User: I have a nanobody and a target, and I want to learn which changes are predicted to improve the nanobody's binding. Residues are numbered sequentially along each chain.
Target, a type II toxin-antitoxin system HigB family toxin from Pseudomonadaceae (possibly one domain of it): MRLLGRDKLLPLKGKSEQIDKWISSWVSEIANANWKSPDELIEQYPSAQKVKEGHFSFCVCSSRYFIELTIAFAQGIAIITAPIKKL
Starting nanobody: QVQLVESGGGSVQAGGSLRLSCAASGYTLSSYRNGWFRQAPGKEREGVAALSWNGRYTYYADSVKGRFTVSLDNAKNTVYLQMNSLKPEDTALYYCAAGSLDRPFLKYPEFADYWGQGTQVTVSA

The predicted pose of the binder on its target:
Amino acid sequence: MRLLGRDKLLPLKGKSEQIDKWISSWVSEIANANWKSPDELIEQYPSAQKVKEGHFSFCVCSSRYFIELTIAFAQGIAIITAPIKKL
Amino acid sequence: QVQLVESGGGSVQAGGSLRLSCAASGYTLSSYRNGWFRQAPGKEREGVAALSWNGRYTYYADSVKGRFTVSLDNAKNTVYLQMNSLKPEDTALYYCAAGSLDRPFLKYPEFADYWGQGTQVTVSA
């Protein structure tokens, strides 16, 4: 996938070493992914939640932070929209 | 209750092959990410190879890519590491590990919740 919007992750950078490593690995995995459908995304990330069509939420390192990813599967483009902290 | 038991380690000459096995009990392989780590003397524990819950997606460290193959057998609840074209720098204690599905591949030790005791692999020149 072509991954855009990596700068949206800056607020999470440096919160902990565990979060930094999680994000680094996640970014690499999304960039190297070749998901053709939502089912393939869920196969690789079973805990990802579909928020709405083409929008997925990922829990960051079992924390209260989530990353939202918008995906155009046909174009192979993934866009990070924002990290969202949930209570 | 979760147990990971590695086997298949040993001594081999450079260019040789070994197959490591990790028998898992207390959980089903599909409930976790599974992978292999290694630790050479005086070095940090490093991720070697890892699988998604269903074994369809894999990760390999650059140093082993093309030489090592990770796989699983759900019926035997066992993870394998096929190691070909072994080099002296592959000498290490090899660990099987399991981690939560909400994490990326088992690339860093911090992603693992459970560990085996390790099996020694020694590659002579």
How does the starting design sit?

Reply: It uses CDR2 and CDR3, with help from Arg33 in CDR1. In CDR2, Trp53 packs against target Pro46 and its side chain hydrogen-bonds to the backbone of target Glu43. Arg56 forms salt bridges with target Glu40 and Glu43, and Tyr57 lies against target Glu43 and Gln44. In CDR3, Leu101 also meets Pro46, Pro104 packs among target Trp22, Ser25 and Trp26, and Phe105 sits on target Glu29. Nearby, Tyr108, Glu110 and Phe111 surround target Lys21, with Glu110 pairing with its charge. Structures and binding changes alike are a computational model's predictions; nobody has observed them here.

User: Take R56I+Y57N+F105M first. Arg56 pairs with Glu40 and Glu43, Tyr57 packs on Glu43 and Gln44, and Phe105 packs on Glu29 while its backbone hydrogen-bonds there. Might this mutant be expected to bind more poorly?

Reply: No; predicted binding is about the same, so the starting design remains the running best. Ile56 now packs on target Asn34, while Asn57 hydrogen-bonds to Gln44 and to the backbone of Asn34. Met105 keeps both of the old contacts with Glu29. The new polar contacts may offset the lost salt bridges, but the three changes can't be separated.

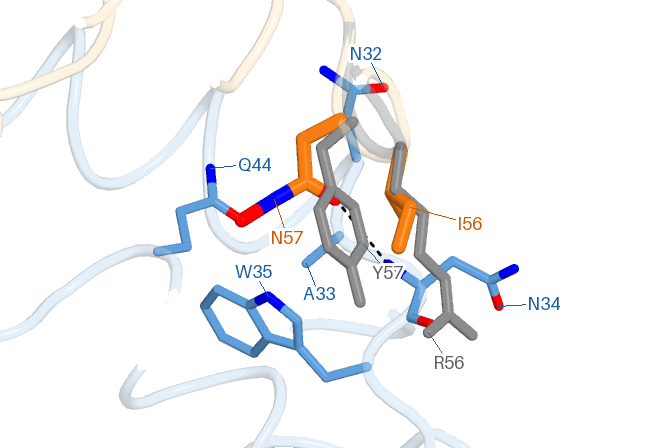
R56I and Y57N, with the old side chains in gray, the new ones in orange and target residues Asn32, Ala33, Asn34, Trp35 and Gln44 in blue. Only one of the repeated predictions is pictured each time, with dashes for its possible hydrogen bonds; the text counts only contacts that most of the models share.

User: Now W53N on the starting design. Trp53 packs on Pro46, and its side chain hydrogen-bonds to the backbone of Glu43. Is this mutant predicted to be a stronger binder?

Reply: Yes, much stronger by prediction, and W53N is carried forward. Asn53 keeps the hydrogen bond to Glu43's backbone but gives up the packing on Pro46. Elsewhere, Arg33 gains a salt bridge with target Glu29, and Tyr57 moves from Glu43 toward Ala33. A likely reason is that a small polar side chain suits this polar patch better than a bulky aromatic one.

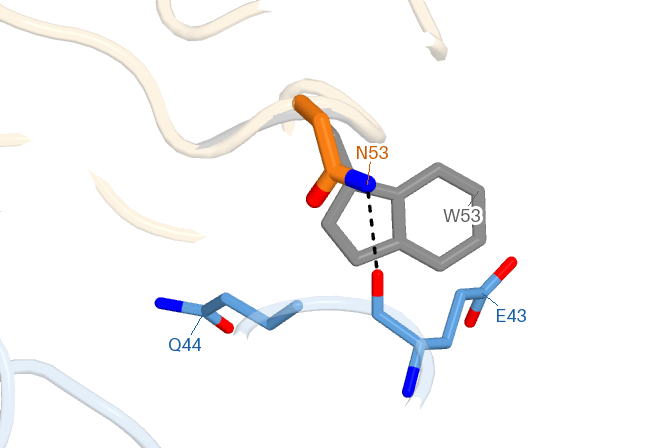
W53N beside target residues Glu43 and Gln44.

User: Next is Y59M. Tyr59, also in CDR2, only grazes target Ser28. Up, down, or flat for predicted binding?

Reply: Down, and by a large margin in the model, so the change is dropped. Met59 packs on Glu29, yet Asn53 loses its hydrogen bond to Glu43, Arg56 switches its salt bridge from Glu40 to Glu43, and Tyr57 leaves Ala33. Perhaps a greasy side chain is a poor partner for charged Glu29. Tyr59 seems to matter more than its own light contact suggests.

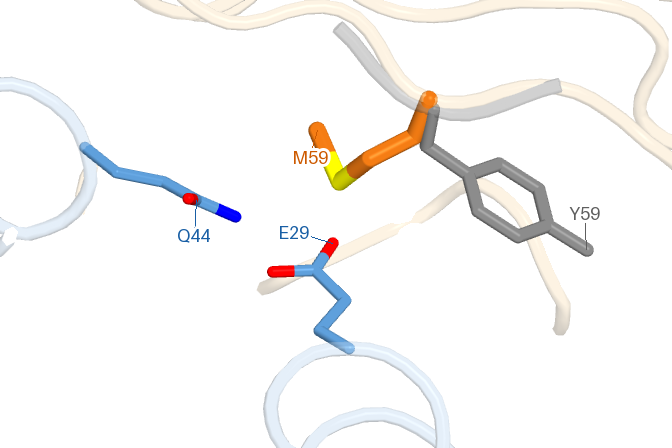
Y59M beside target residues Glu29 and Gln44.

User: What about F105Y alone? Phe105 packs on Ser28 and Glu29, and its backbone hydrogen-bonds to Glu29. Might this mutant be expected to bind more poorly?

Reply: No; the prediction is similar binding, and the running best stands. Tyr105 repeats every contact Phe105 made, and the only listed loss is Tyr108's packing on Ser24. Both side chains are aromatic and close in size, which probably explains the small effect.

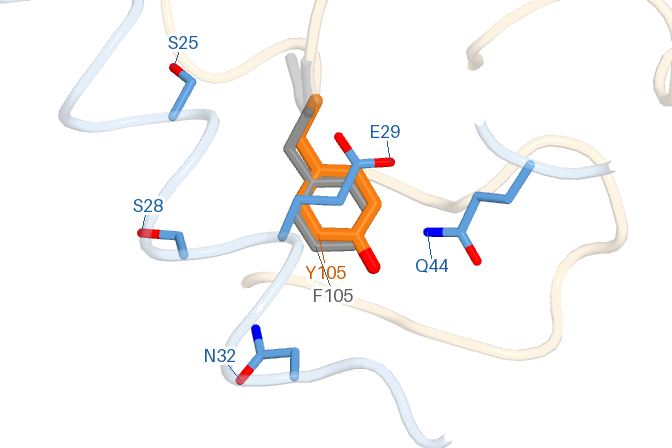
F105Y beside target residues Ser25, Ser28, Glu29, Asn32 and Gln44.

User: Then R33Y+N54D+R103S. Arg33 now has its salt bridge with Glu29 and a side-chain hydrogen bond to the backbone of Gln44. Asn54 lightly touches Glu43, and Arg103 lightly touches Tyr45. Is this mutant predicted to be a stronger binder?

Reply: No, it's predicted to be a far weaker one, and none of the three changes is kept. The model can't place the variant reliably, so there are no new contacts to read. One plausible factor is charge: Tyr33 can't pair with Glu29 as arginine does. Still, the trial doesn't show which change does the damage.

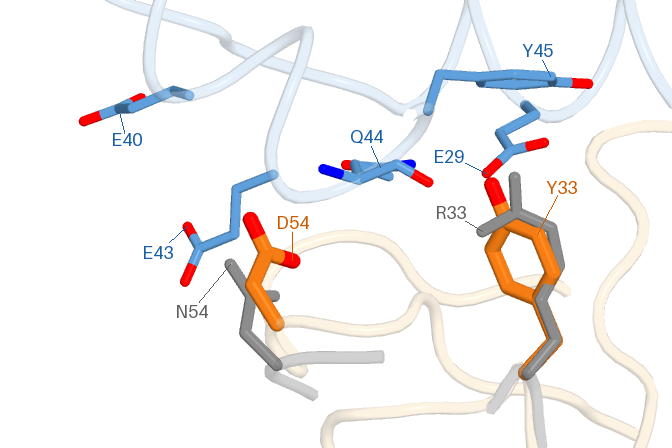
R33Y and N54D beside target residues Glu29, Glu40, Glu43, Gln44 and Tyr45.

User: Consider R33F+Y108E+F111L. Arg33 has the same two partners. Tyr108 packs on Lys21 and Ser24 and hydrogen-bonds to Ser24, while Phe111 packs on Lys21, Trp22 and Ser25. Up, down, or flat?

Reply: Down, again by a large predicted margin, so the running best is unchanged. No trustworthy pose emerges for this mutant either. Phe33 has no charge to offer Glu29, which may contribute, but the two CDR3 changes could be equally to blame.

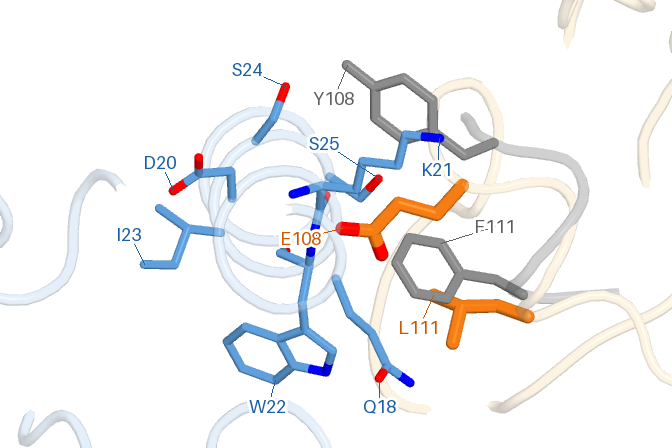
Y108E and F111L beside target residues Gln18, Asp20, Lys21, Trp22, Ile23, Ser24 and Ser25.

User: Let's try L101I, a subtle change. Leu101 packs on Pro46. Might this mutant be expected to bind more poorly?

Reply: Yes, much poorer binding is expected, and leucine stays. Ile101 still packs on Pro46, so its own contact doesn't explain the drop. The losses lie elsewhere: Ser52 leaves Gln44, Asn53 loses its hydrogen bond to Glu43, and Phe105 leaves Ser28. Leucine and isoleucine are equally greasy but differently branched, so shape may be what counts.

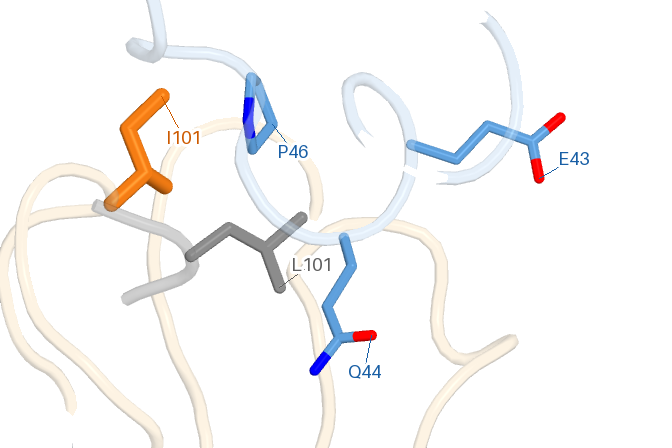
L101I beside target residues Glu43, Gln44 and Pro46.

User: How about R33S+Y59L? Arg33 holds Glu29 and the backbone of Gln44, and Tyr59 grazes Ser28. Is this mutant predicted to be a stronger binder?

Reply: No, the model makes it a much weaker binder, and both changes are discarded. Its pose is too uncertain to interpret. Ser33 is short and uncharged, so losing the pairing with Glu29 is a reasonable suspect. Leu59 also removes the tyrosine, though, and the two effects can't be told apart.

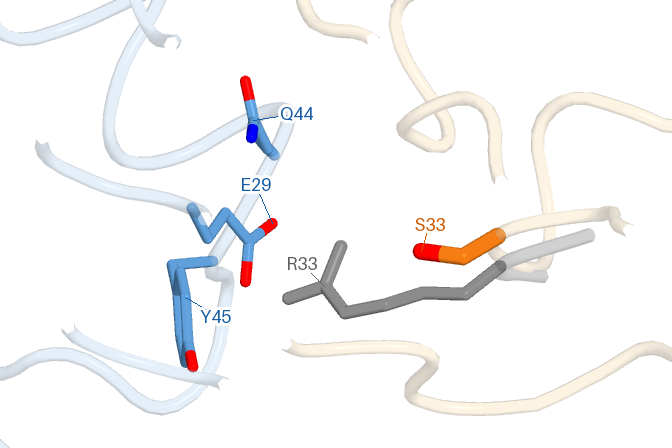
R33S beside target residues Glu29, Gln44 and Tyr45.

User: Now D102E+F105Y+K107R, all in CDR3. Asp102 lightly touches Trp22 and Ser47. Phe105 has its Ser28 and Glu29 contacts. Lys107 hydrogen-bonds to Ser24 and Ser28 and packs on Ser25. Up, down, or flat?

Reply: Up; binding is predicted to be better, and all three changes join the running best. Glu102 touches the target as lightly as before, Tyr105 packs on Ser25 and Glu29, and Arg107 keeps its hydrogen bond to Ser24. In CDR2, Asn54 gains a hydrogen bond to Glu43, and Tyr59 gains one to Gln44. F105Y alone was flat, so the gain probably needs D102E, K107R or the combination; the contacts don't say which.

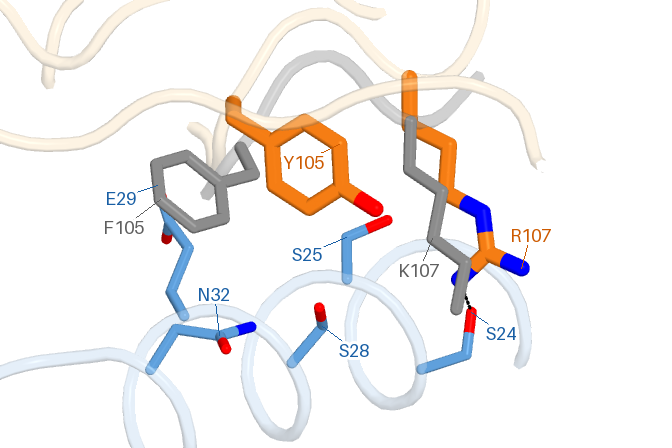
F105Y and K107R beside target residues Ser24, Ser25, Ser28, Glu29 and Asn32.

User: P104I comes next. Pro104 packs on Trp22, Ser25 and Trp26. Might this mutant be expected to bind more poorly?

Reply: Yes, far poorer binding is expected, so proline is retained. Ile104 has no steady contact with the target, and both Asn53 and Asn54 lose their hydrogen bonds to Glu43. Isoleucine is greasy too, so greasiness alone doesn't seem to be enough here. Proline's rigid ring may hold the loop in a shape that isoleucine doesn't.

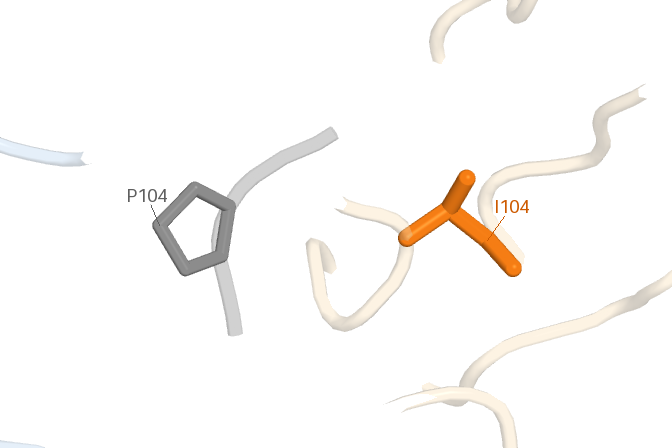
P104I, with no target residue close enough to be drawn.

User: Next, N53T+R103T. Asn53's side chain hydrogen-bonds to the backbone of Glu43, and Arg103 only brushes Trp22. Is this mutant predicted to be a stronger binder?

Reply: Yes, stronger by prediction, and both changes are carried forward. Thr53 packs on Gln44 and Pro46, and its backbone hydrogen-bonds to Gln44's backbone. Thr103 still makes only light contact, with Trp22 and Tyr45. Arg33 keeps Glu29 but loses Gln44's backbone. Threonine is small, with both a polar and a greasy part, which may suit Gln44 and Pro46 together, though R103T could share the credit.

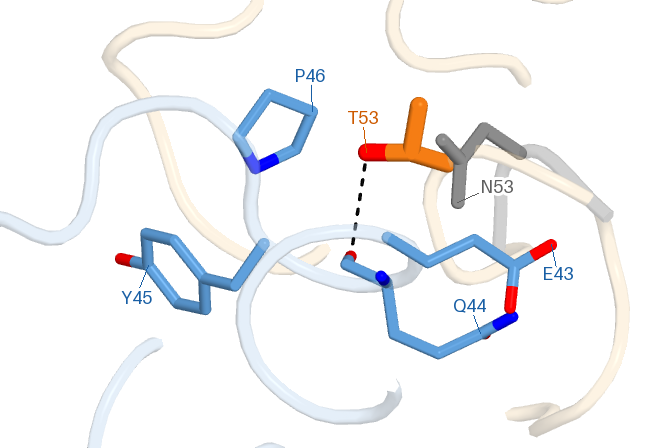
N53T beside target residues Glu43, Gln44, Tyr45 and Pro46.

User: Try S52F+Y59R+R107N. Ser52 hydrogen-bonds to Gln44, and Tyr59 packs on Ser28. Arg107 hydrogen-bonds to Ser24, including its backbone, and to Ser28, and packs on Ser25. Up, down, or flat?

Reply: Down, with a large predicted loss; the running best holds. Phe52 packs on Glu29 and Gln44, Arg59 hardly reaches the target, and Asn107 keeps just one hydrogen bond, to Ser25. Arg33 loses its salt bridge with Glu29, and Thr53 its hydrogen bond with Gln44. Asparagine is shorter than arginine, which may explain the lost serine contacts, but the blame can't be divided among the three.

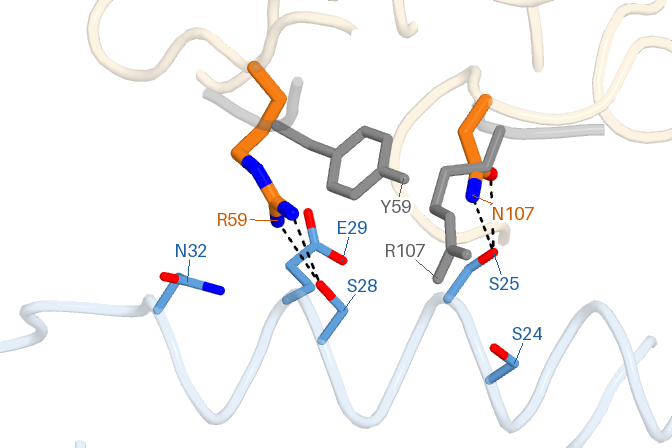
Y59R and R107N beside target residues Ser24, Ser25, Ser28, Glu29 and Asn32.

User: And Y57D+T58S+Y59Q? Tyr57 packs on Ala33, Asn34, Trp35 and Gln44, and its side chain hydrogen-bonds to Asn34's backbone. Thr58's backbone hydrogen-bonds to Asn32, and Tyr59 packs on Ser28. Might this mutant be expected to bind more poorly?

Reply: Yes, much more poorly in the model, and all three changes are rejected. Asp57 barely meets Asn34, Ser58 has no lasting contact, and Gln59 hydrogen-bonds to Ser28. Thr53 also loses its hydrogen bond with Gln44 and its packing on Pro46. Replacing two aromatic rings with smaller polar groups probably costs packing, although no single change is isolated.

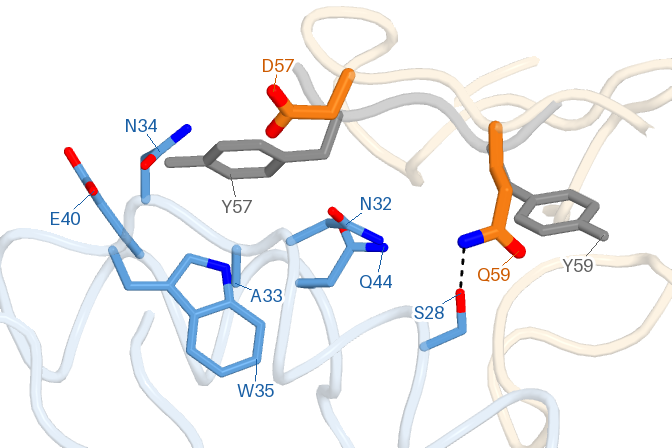
Y57D and Y59Q beside target residues Ser28, Asn32, Ala33, Asn34, Trp35, Glu40 and Gln44.

User: What of R33I+Y57R+Y108F? Arg33 pairs with Glu29, Tyr57 has the contacts just described, and Tyr108 packs on Lys21. Is this mutant predicted to be a stronger binder?

Reply: No, it's predicted to be a far weaker binder, so nothing carries over. The model settles on no dependable pose. Ile33 can't form a salt bridge with Glu29, which could well hurt, but Y57R also removes an aromatic ring, and the trial doesn't separate them.

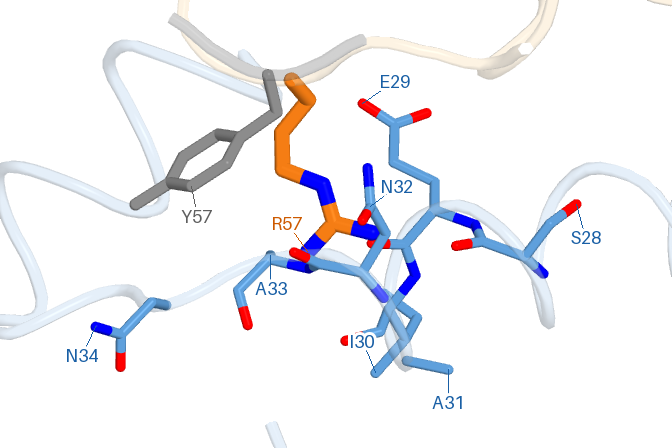
Y57R beside target residues Ser28, Glu29, Ile30, Ala31, Asn32, Ala33 and Asn34.

User: Now N54G+F111L. Asn54 lightly touches Glu43 and Gln44, while Phe111 packs on Gln18, Lys21, Trp22 and Cys61. Up, down, or flat?

Reply: Down; binding is predicted to be worse, though less drastically than in many earlier mutants, and neither change is kept. Gly54 has no steady contact, and Leu111 keeps Lys21 and Trp22 but loses Gln18 and Cys61. Leucine is smaller than phenylalanine and has no ring, so reduced packing is a fair inference. The share owed to N54G is unknown.

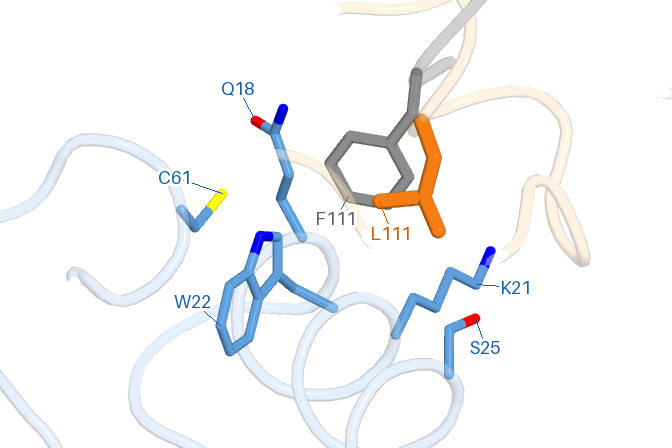
F111L beside target residues Gln18, Lys21, Trp22, Ser25 and Cys61.

User: Let's revisit L101I on the current running best. Here Leu101's backbone hydrogen-bonds to Ser47. Might this mutant be expected to bind more poorly?

Reply: Yes, poorer binding is expected, so leucine stays again. Ile101 keeps the backbone hydrogen bond, so once more its own contact doesn't account for the loss. Thr53 loses its hydrogen bond and packing with Gln44, and Ser52 now packs on Gln44 instead of hydrogen-bonding to it. The side chain's shape may affect how the neighboring loops settle.

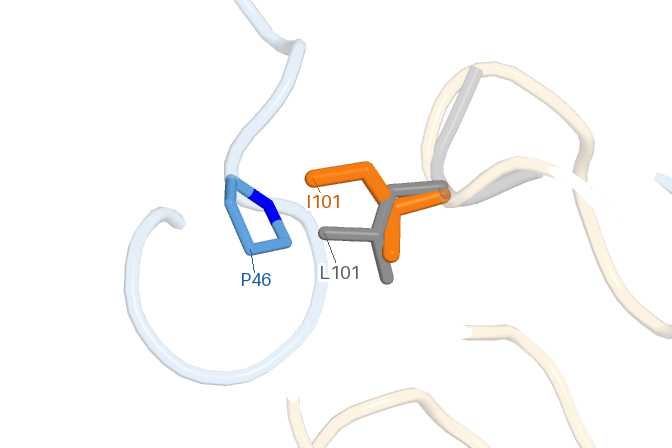
L101I beside target residue Pro46.

User: Which design is best overall by prediction, and what does this target want from a binder?

Reply: The best is the N53T+R103T mutant, built on W53N and D102E+F105Y+K107R. Its predicted binding is far better than the starting design's.
Final nanobody: QVQLVESGGGSVQAGGSLRLSCAASGYTLSSYRNGWFRQAPGKEREGVAALSTNGRYTYYADSVKGRFTVSLDNAKNTVYLQMNSLKPEDTALYYCAAGSLETPYLRYPEFADYWGQGTQVTVSA

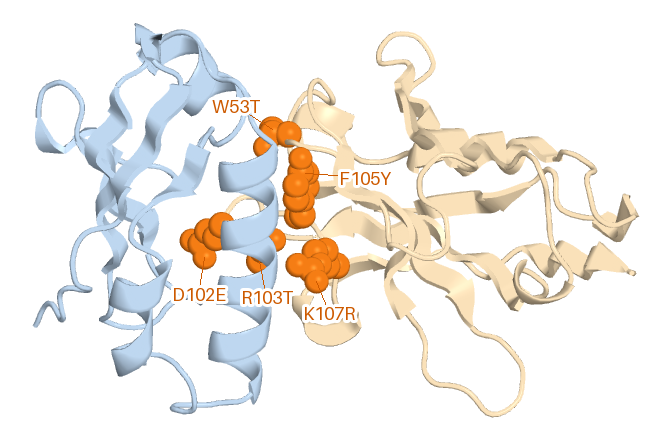
The whole final complex, with the target in pale blue, the binder in pale orange and the side chains that differ from the start as orange spheres.

The predictions favor a positive charge at position 33, facing target Glu29: Tyr, Phe, Ser and Ile all appear only in mutants that fall far behind, though always alongside other changes. Position 53 favors something small and polar near Gln44 and Pro46. In the model, asparagine clearly beats tryptophan there, and threonine does better still, in company with R103T.

Tyr59 looks worth keeping, since methionine alone is predicted to be costly and Leu, Arg and Gln appear only in losing combinations. Tyr57 is less clear-cut: asparagine is tolerated in one trio, while Asp and Arg occur in poor ones. Arg56 pairs with acidic Glu40, yet a trio without it holds level, so that salt bridge may not be essential.

In CDR3, the predictions favor keeping Leu101 and Pro104, because even greasy isoleucine is predicted to hurt at either position. Position 105 accepts Phe or Tyr about equally. Arg107 suits the serines at 24, 25 and 28, although its benefit was never isolated. Around Lys21, the aromatic Tyr108 and Phe111 look worth keeping, with less certainty, and Glu110 supplies a matching charge that was never varied.

Above all, the predictions favor avoiding bulk at position 53, keeping the charge at 33, and never assuming that a similar side chain is a safe swap.